Q: The target is a DUF6960 family protein from Deinococcus, possibly one domain of it: MEKVRRFGLYPWFEEHGVHLVHSDDLDAWRALGPYGRVFELLGEEGEYLALGYGDQIFWVRPELWRELRDVPFGVGDRVQTQDRIEGIIYEALWHHQHEQAFYLILKQGRRTTKRYSKYDLT

The starting minibinder is: MFSDEELDELEDGAAALEDIKDNAASNASPERMREVFERYAKDMGYSSRVIAIMLKVFDRLIRESQ

A: All structures and binding effects here are model predictions, so experiments might show something different.

Q: The first round puts isoleucine in place of the binder's loop residue Ala25, which touches the target's Glu15 and His16. What happens?

A: The design ranks worse and is dropped. Isoleucine only grazes His16 and loses the backbone hydrogen bond to it, perhaps because its branched side chain fits poorly.

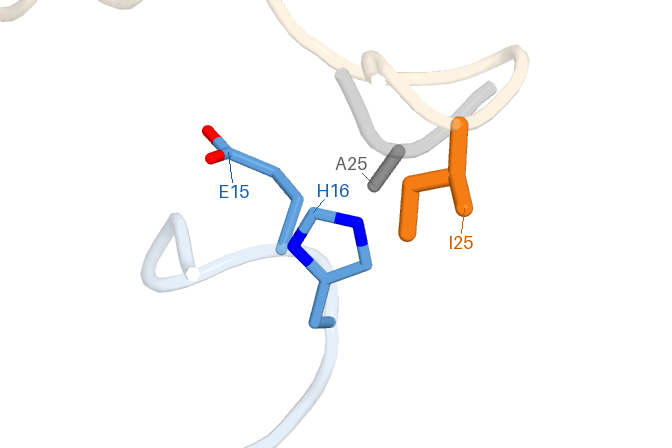
Isoleucine (orange) in place of Ala25 (gray), with the target's Glu15 and His16 (blue). Only one of the repeated predictions is pictured each time, with dashes for its possible hydrogen bonds; only those that persist from model to model count as bonds in the text.

Q: What about leucine in place of Asp8, serine in place of Ala25 and alanine in place of Val36? Asp8 hydrogen-bonds to the target's His95 and His98; Val36 rests against its Phe13 and Tyr35.

A: A large predicted loss. The binder has no reliable placement, so no single replacement can be blamed.

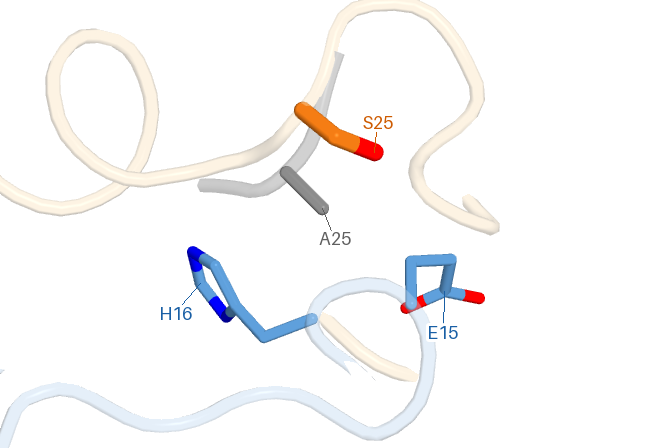
Serine in place of Ala25, with the target's Glu15 and His16.

Q: And lysine in place of Ala16, which meets the target's His96 from the first helix?

A: The modelled interface deteriorates sharply. Lysine reaches the target's Tyr35 and Trp94 backbone, while the binder's Tyr40 loses Tyr35 and His96. The long side chain probably crowds it out.

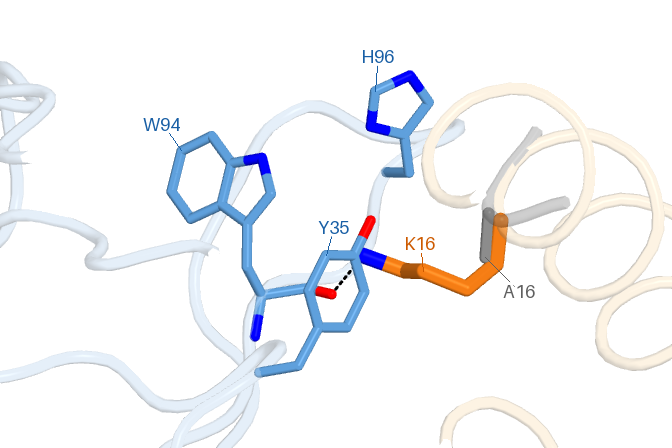
Lysine in place of Ala16, with the target's Tyr35, Trp94 and His96.

Q: How about proline in place of Ala25, beside the target's Glu15 and His16?

A: It ranks better and becomes the current lead. Proline gives up the backbone hydrogen bond but touches both residues and the target's Phe13. Its compact ring may also steady the loop.

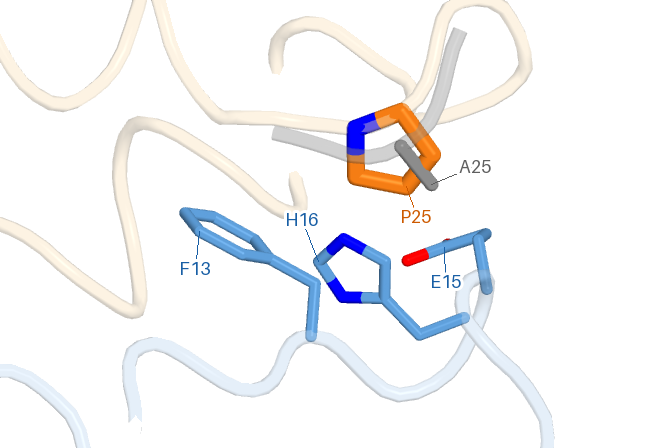
Proline in place of Ala25, with the target's Phe13, Glu15 and His16.

Q: Glutamine in place of Asn27, a loop residue touching the target's Glu15?

A: The ranking is essentially unchanged, so Asn27 stays. The longer amide makes the same contact.

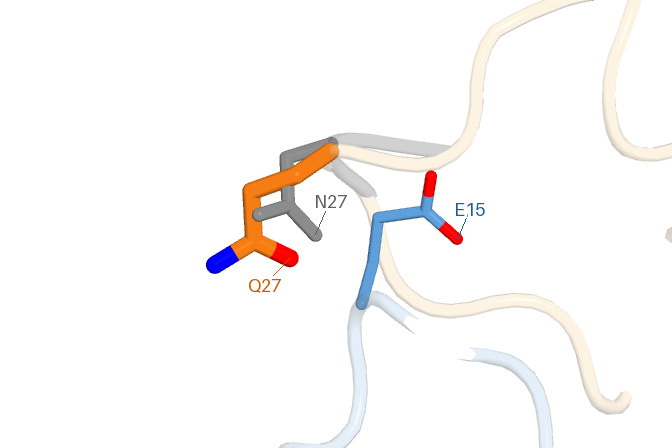
Glutamine in place of Asn27, with the target's Glu15.

Q: Next come tyrosine in place of Glu9, leucine in place of Val36 and tryptophan in place of Tyr40. Glu9 pairs with the target's Arg115. In the second helix, Val36 touches the target's Phe13 and Tyr35, and Tyr40 hydrogen-bonds to its Trp94 backbone and His96.

A: This ranks far worse than the current lead. The salt bridge and both hydrogen bonds vanish, and leucine loses Tyr35. Any of these could contribute.

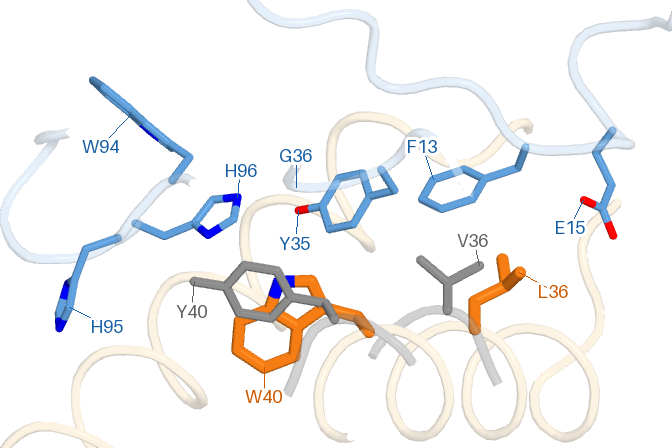
Tryptophan in place of Tyr40 and leucine in place of Val36, with target residues including Phe13, Tyr35, Trp94 and His96.

Q: What of leucine in place of Ala16, lysine in place of Asp19 and glutamate in place of Asp43? On the target, Ala16 touches His96, Asp19 bonds with Tyr35 and Arg66, and Asp43 pairs with Arg37 and touches Leu93.

A: The predicted loss is large. Lysine reverses the charge and forfeits both bonds, while glutamate keeps Arg37 but loses Leu93. Leucine reaches Tyr35 as the binder's Tyr40 leaves it, again suggesting crowding.

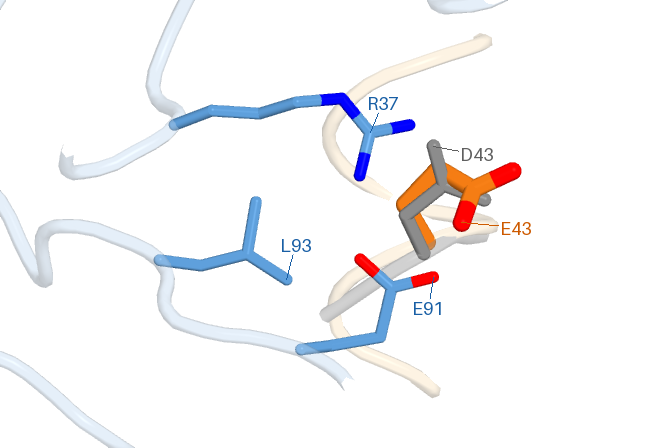
Glutamate in place of Asp43, with the target's Arg37, Glu91 and Leu93.

Q: Phenylalanine in place of Met33, which just brushes the target's Phe13 from the second helix?

A: It ranks about level and is not kept. The ring finds no lasting target contact, so this position seems peripheral.

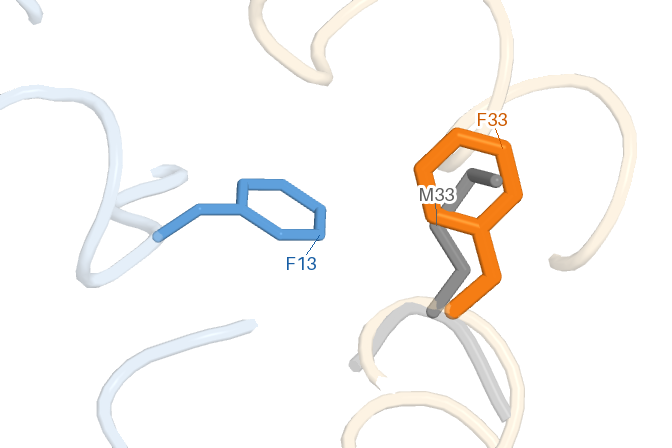
Phenylalanine in place of Met33, with the target's Phe13.

Q: And valine in place of Pro25, which lies against the target's Phe13, Glu15 and His16?

A: The modelled interface deteriorates badly. Valine loses Phe13, and the binder's Asn27 leaves the target's Glu15. As with isoleucine, branching near the backbone may distort the loop.

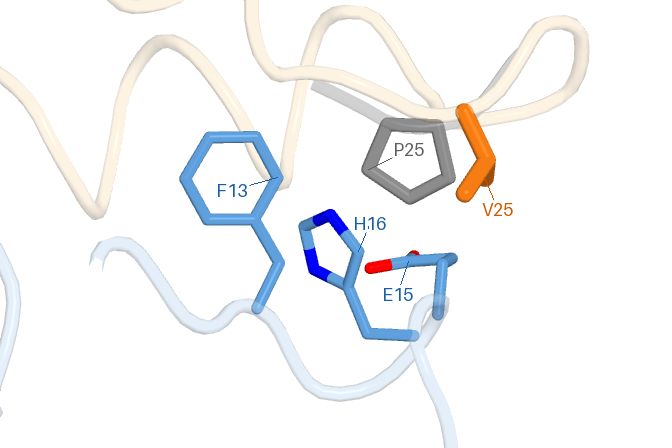
Valine in place of Pro25, with the target's Phe13, Glu15 and His16.

Q: Consider tyrosine in place of Ala24, asparagine in place of Ala28 and phenylalanine in place of Met33. Ala24 touches the target's Phe13, Met33 grazes it, and Ala28 touches its Glu15.

A: Together they rank worse. Tyrosine hydrogen-bonds to Glu15, but asparagine hardly reaches it and the binder's Pro25 loses Phe13. The loop may lack room for larger residues.

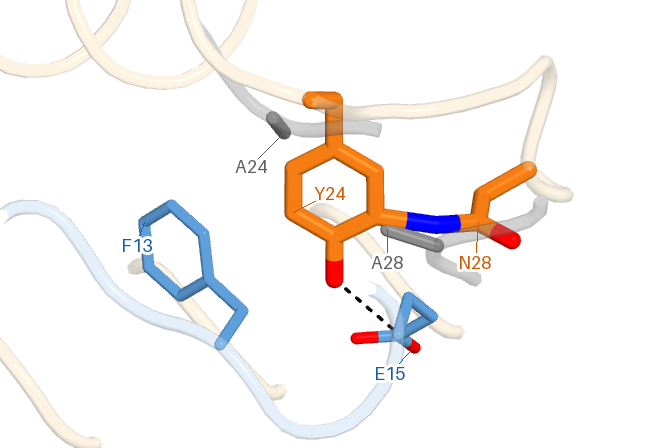
Tyrosine in place of Ala24 and asparagine in place of Ala28, with the target's Phe13 and Glu15.

Q: Glutamine in place of Ile20, which sits against the target's Phe13 and Tyr35?

A: There is no clear predicted change, and Ile20 stays. Glutamine touches both rings, so a polar side chain apparently can serve here.

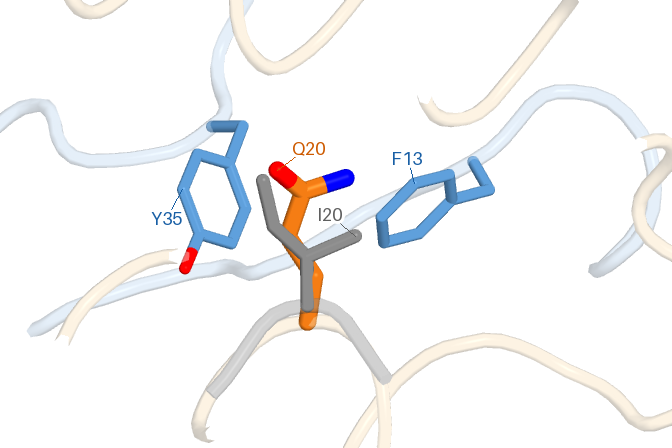
Glutamine in place of Ile20, with the target's Phe13 and Tyr35.

Q: Now asparagine in place of Asp12, serine in place of Asn23 and glutamine in place of Met33. Asp12 touches the target's His95 and hydrogen-bonds to its backbone at His96 and Gln97. Asn23 and Met33 only skim the target's His16 and Phe13, respectively.

A: The modelled interface improves, making this the current lead. Asparagine keeps those contacts and adds a hydrogen bond to His95. Serine touches the target's Pro11 and hydrogen-bonds to its His16 and Arg66, while glutamine stays peripheral. The added bonds may explain the gain, though no replacement is isolated.

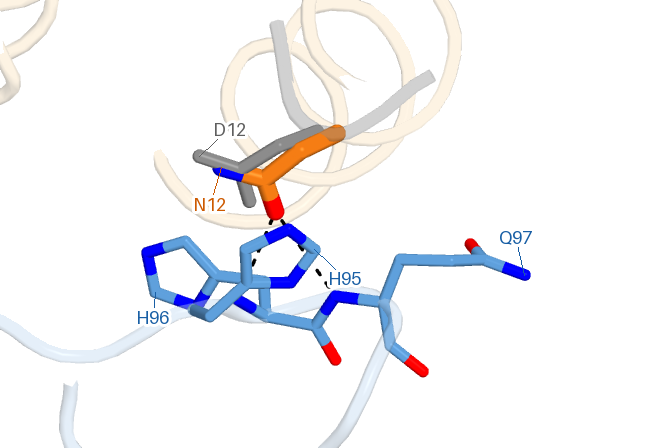
Asparagine in place of Asp12, with the target's His95, His96 and Gln97.

Q: What about serine in place of Ala16, asparagine in place of Asp19 and phenylalanine in place of Ala24? On the target, Ala16 now grazes Tyr35 and His96, Asp19 bonds with Tyr35 and Arg66, and Ala24 touches Phe13.

A: A predicted loss. Serine and asparagine hydrogen-bond to His96, and phenylalanine reaches the target's Glu15. However, the Arg66 salt bridge goes, along with hydrogen bonds from the binder's Asp8 and Asn12, which may outweigh the additions.

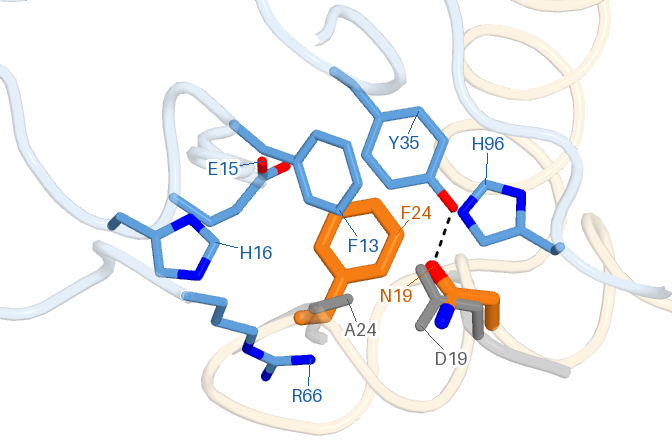
Asparagine in place of Asp19 and phenylalanine in place of Ala24, with target residues including Phe13, Tyr35, Arg66 and His96.

Q: And glutamate in place of Asp8, glutamine in place of Leu10 and valine in place of Ile20? Asp8 bonds with the target's His95 and His98, Ile20 touches its Phe13 and Tyr35, and Leu10 makes no stable target contact.

A: The design ranks far worse. Its placement is too uncertain for contacts to explain why.

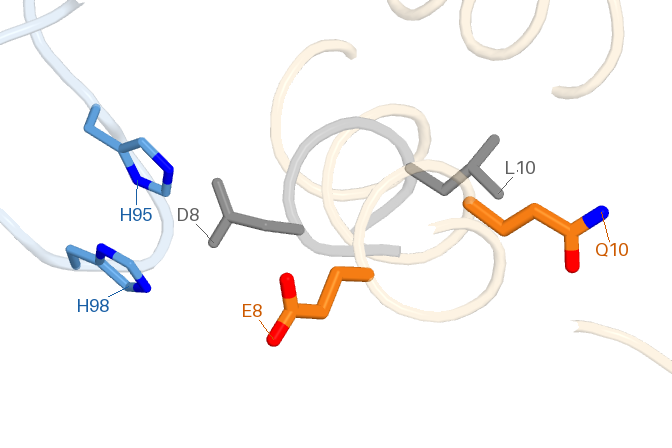
Glutamate in place of Asp8 and glutamine in place of Leu10, overlaid on the earlier design's pose, with the target's His95 and His98.

Q: How do proline in place of Glu9, leucine in place of Ala16 and leucine in place of Ile20 fare? On the target, Glu9 pairs with Arg115, Ala16 grazes Tyr35 and His96, and Ile20 touches Phe13 and Tyr35.

A: They bring a large predicted loss. Both leucines touch Tyr35, but the binder's Tyr40 loses it. Glu5 and position 9 of the binder lose their Arg115 salt bridges, possibly because proline disrupts the helix.

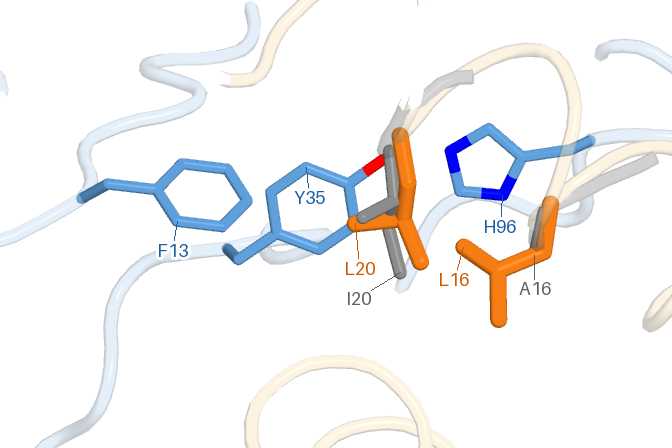
Leucine in place of both Ile20 and Ala16, with the target's Phe13, Tyr35 and His96.

Q: What about tyrosine in place of Ala15, aspartate in place of Ala28 and tyrosine in place of Arg39? On the target, Ala15 touches His96 and Gln97, Ala28 touches Glu15, and Arg39 hydrogen-bonds to the Ala31 and Leu32 backbone.

A: The modelled interface deteriorates greatly. Tyr15 keeps alanine's contacts, while Tyr39 shifts to the target's Gly33 and Tyr35. Aspartate brings negative charge beside Glu15, which loses its salt bridge with the binder's Arg32, so repulsion may contribute.

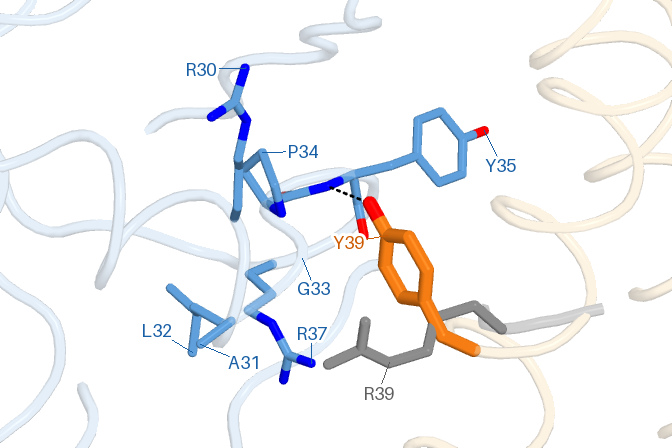
Tyrosine in place of Arg39, with the target's Arg30 through Tyr35 and Arg37.

Q: Which design ranks best overall?

A: The current lead, carrying Asn12, Ser23, Pro25 and Gln33, ranks far better than the start and has a confidently predicted interface: MFSDEELDELENGAAALEDIKDSAPSNASPERQREVFERYAKDMGYSSRVIAIMLKVFDRLIRESQ

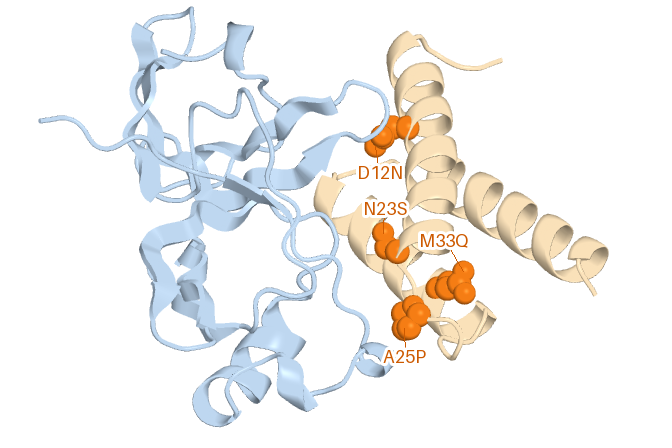
The final complex, with the target pale blue, the binder pale orange and the changed side chains as orange spheres.

Q: What does this target want from a binder?

A: The predictions favor covering the target's Phe13 and Tyr35 with the binder's Ile20 (or glutamine), Val36 and Tyr40, and fitting Pro25 against its Phe13, Glu15 and His16. The best design offers hydrogen bonds from Asp8 and Asn12 to the target's histidine-rich stretch at 95 to 98, and from Ser23 to its His16 and Arg66. Acidic side chains at binder positions 5, 9, 19 and 43 meet the target's arginines, and Arg32 meets its Glu15.

The predictions disfavor lysine at binder position 16 and valine or isoleucine at 25. Less certainly, since these replacements came in groups, they argue against leucine at 16, larger residues at 24 and 28, and giving up Asp8 or the salt bridges.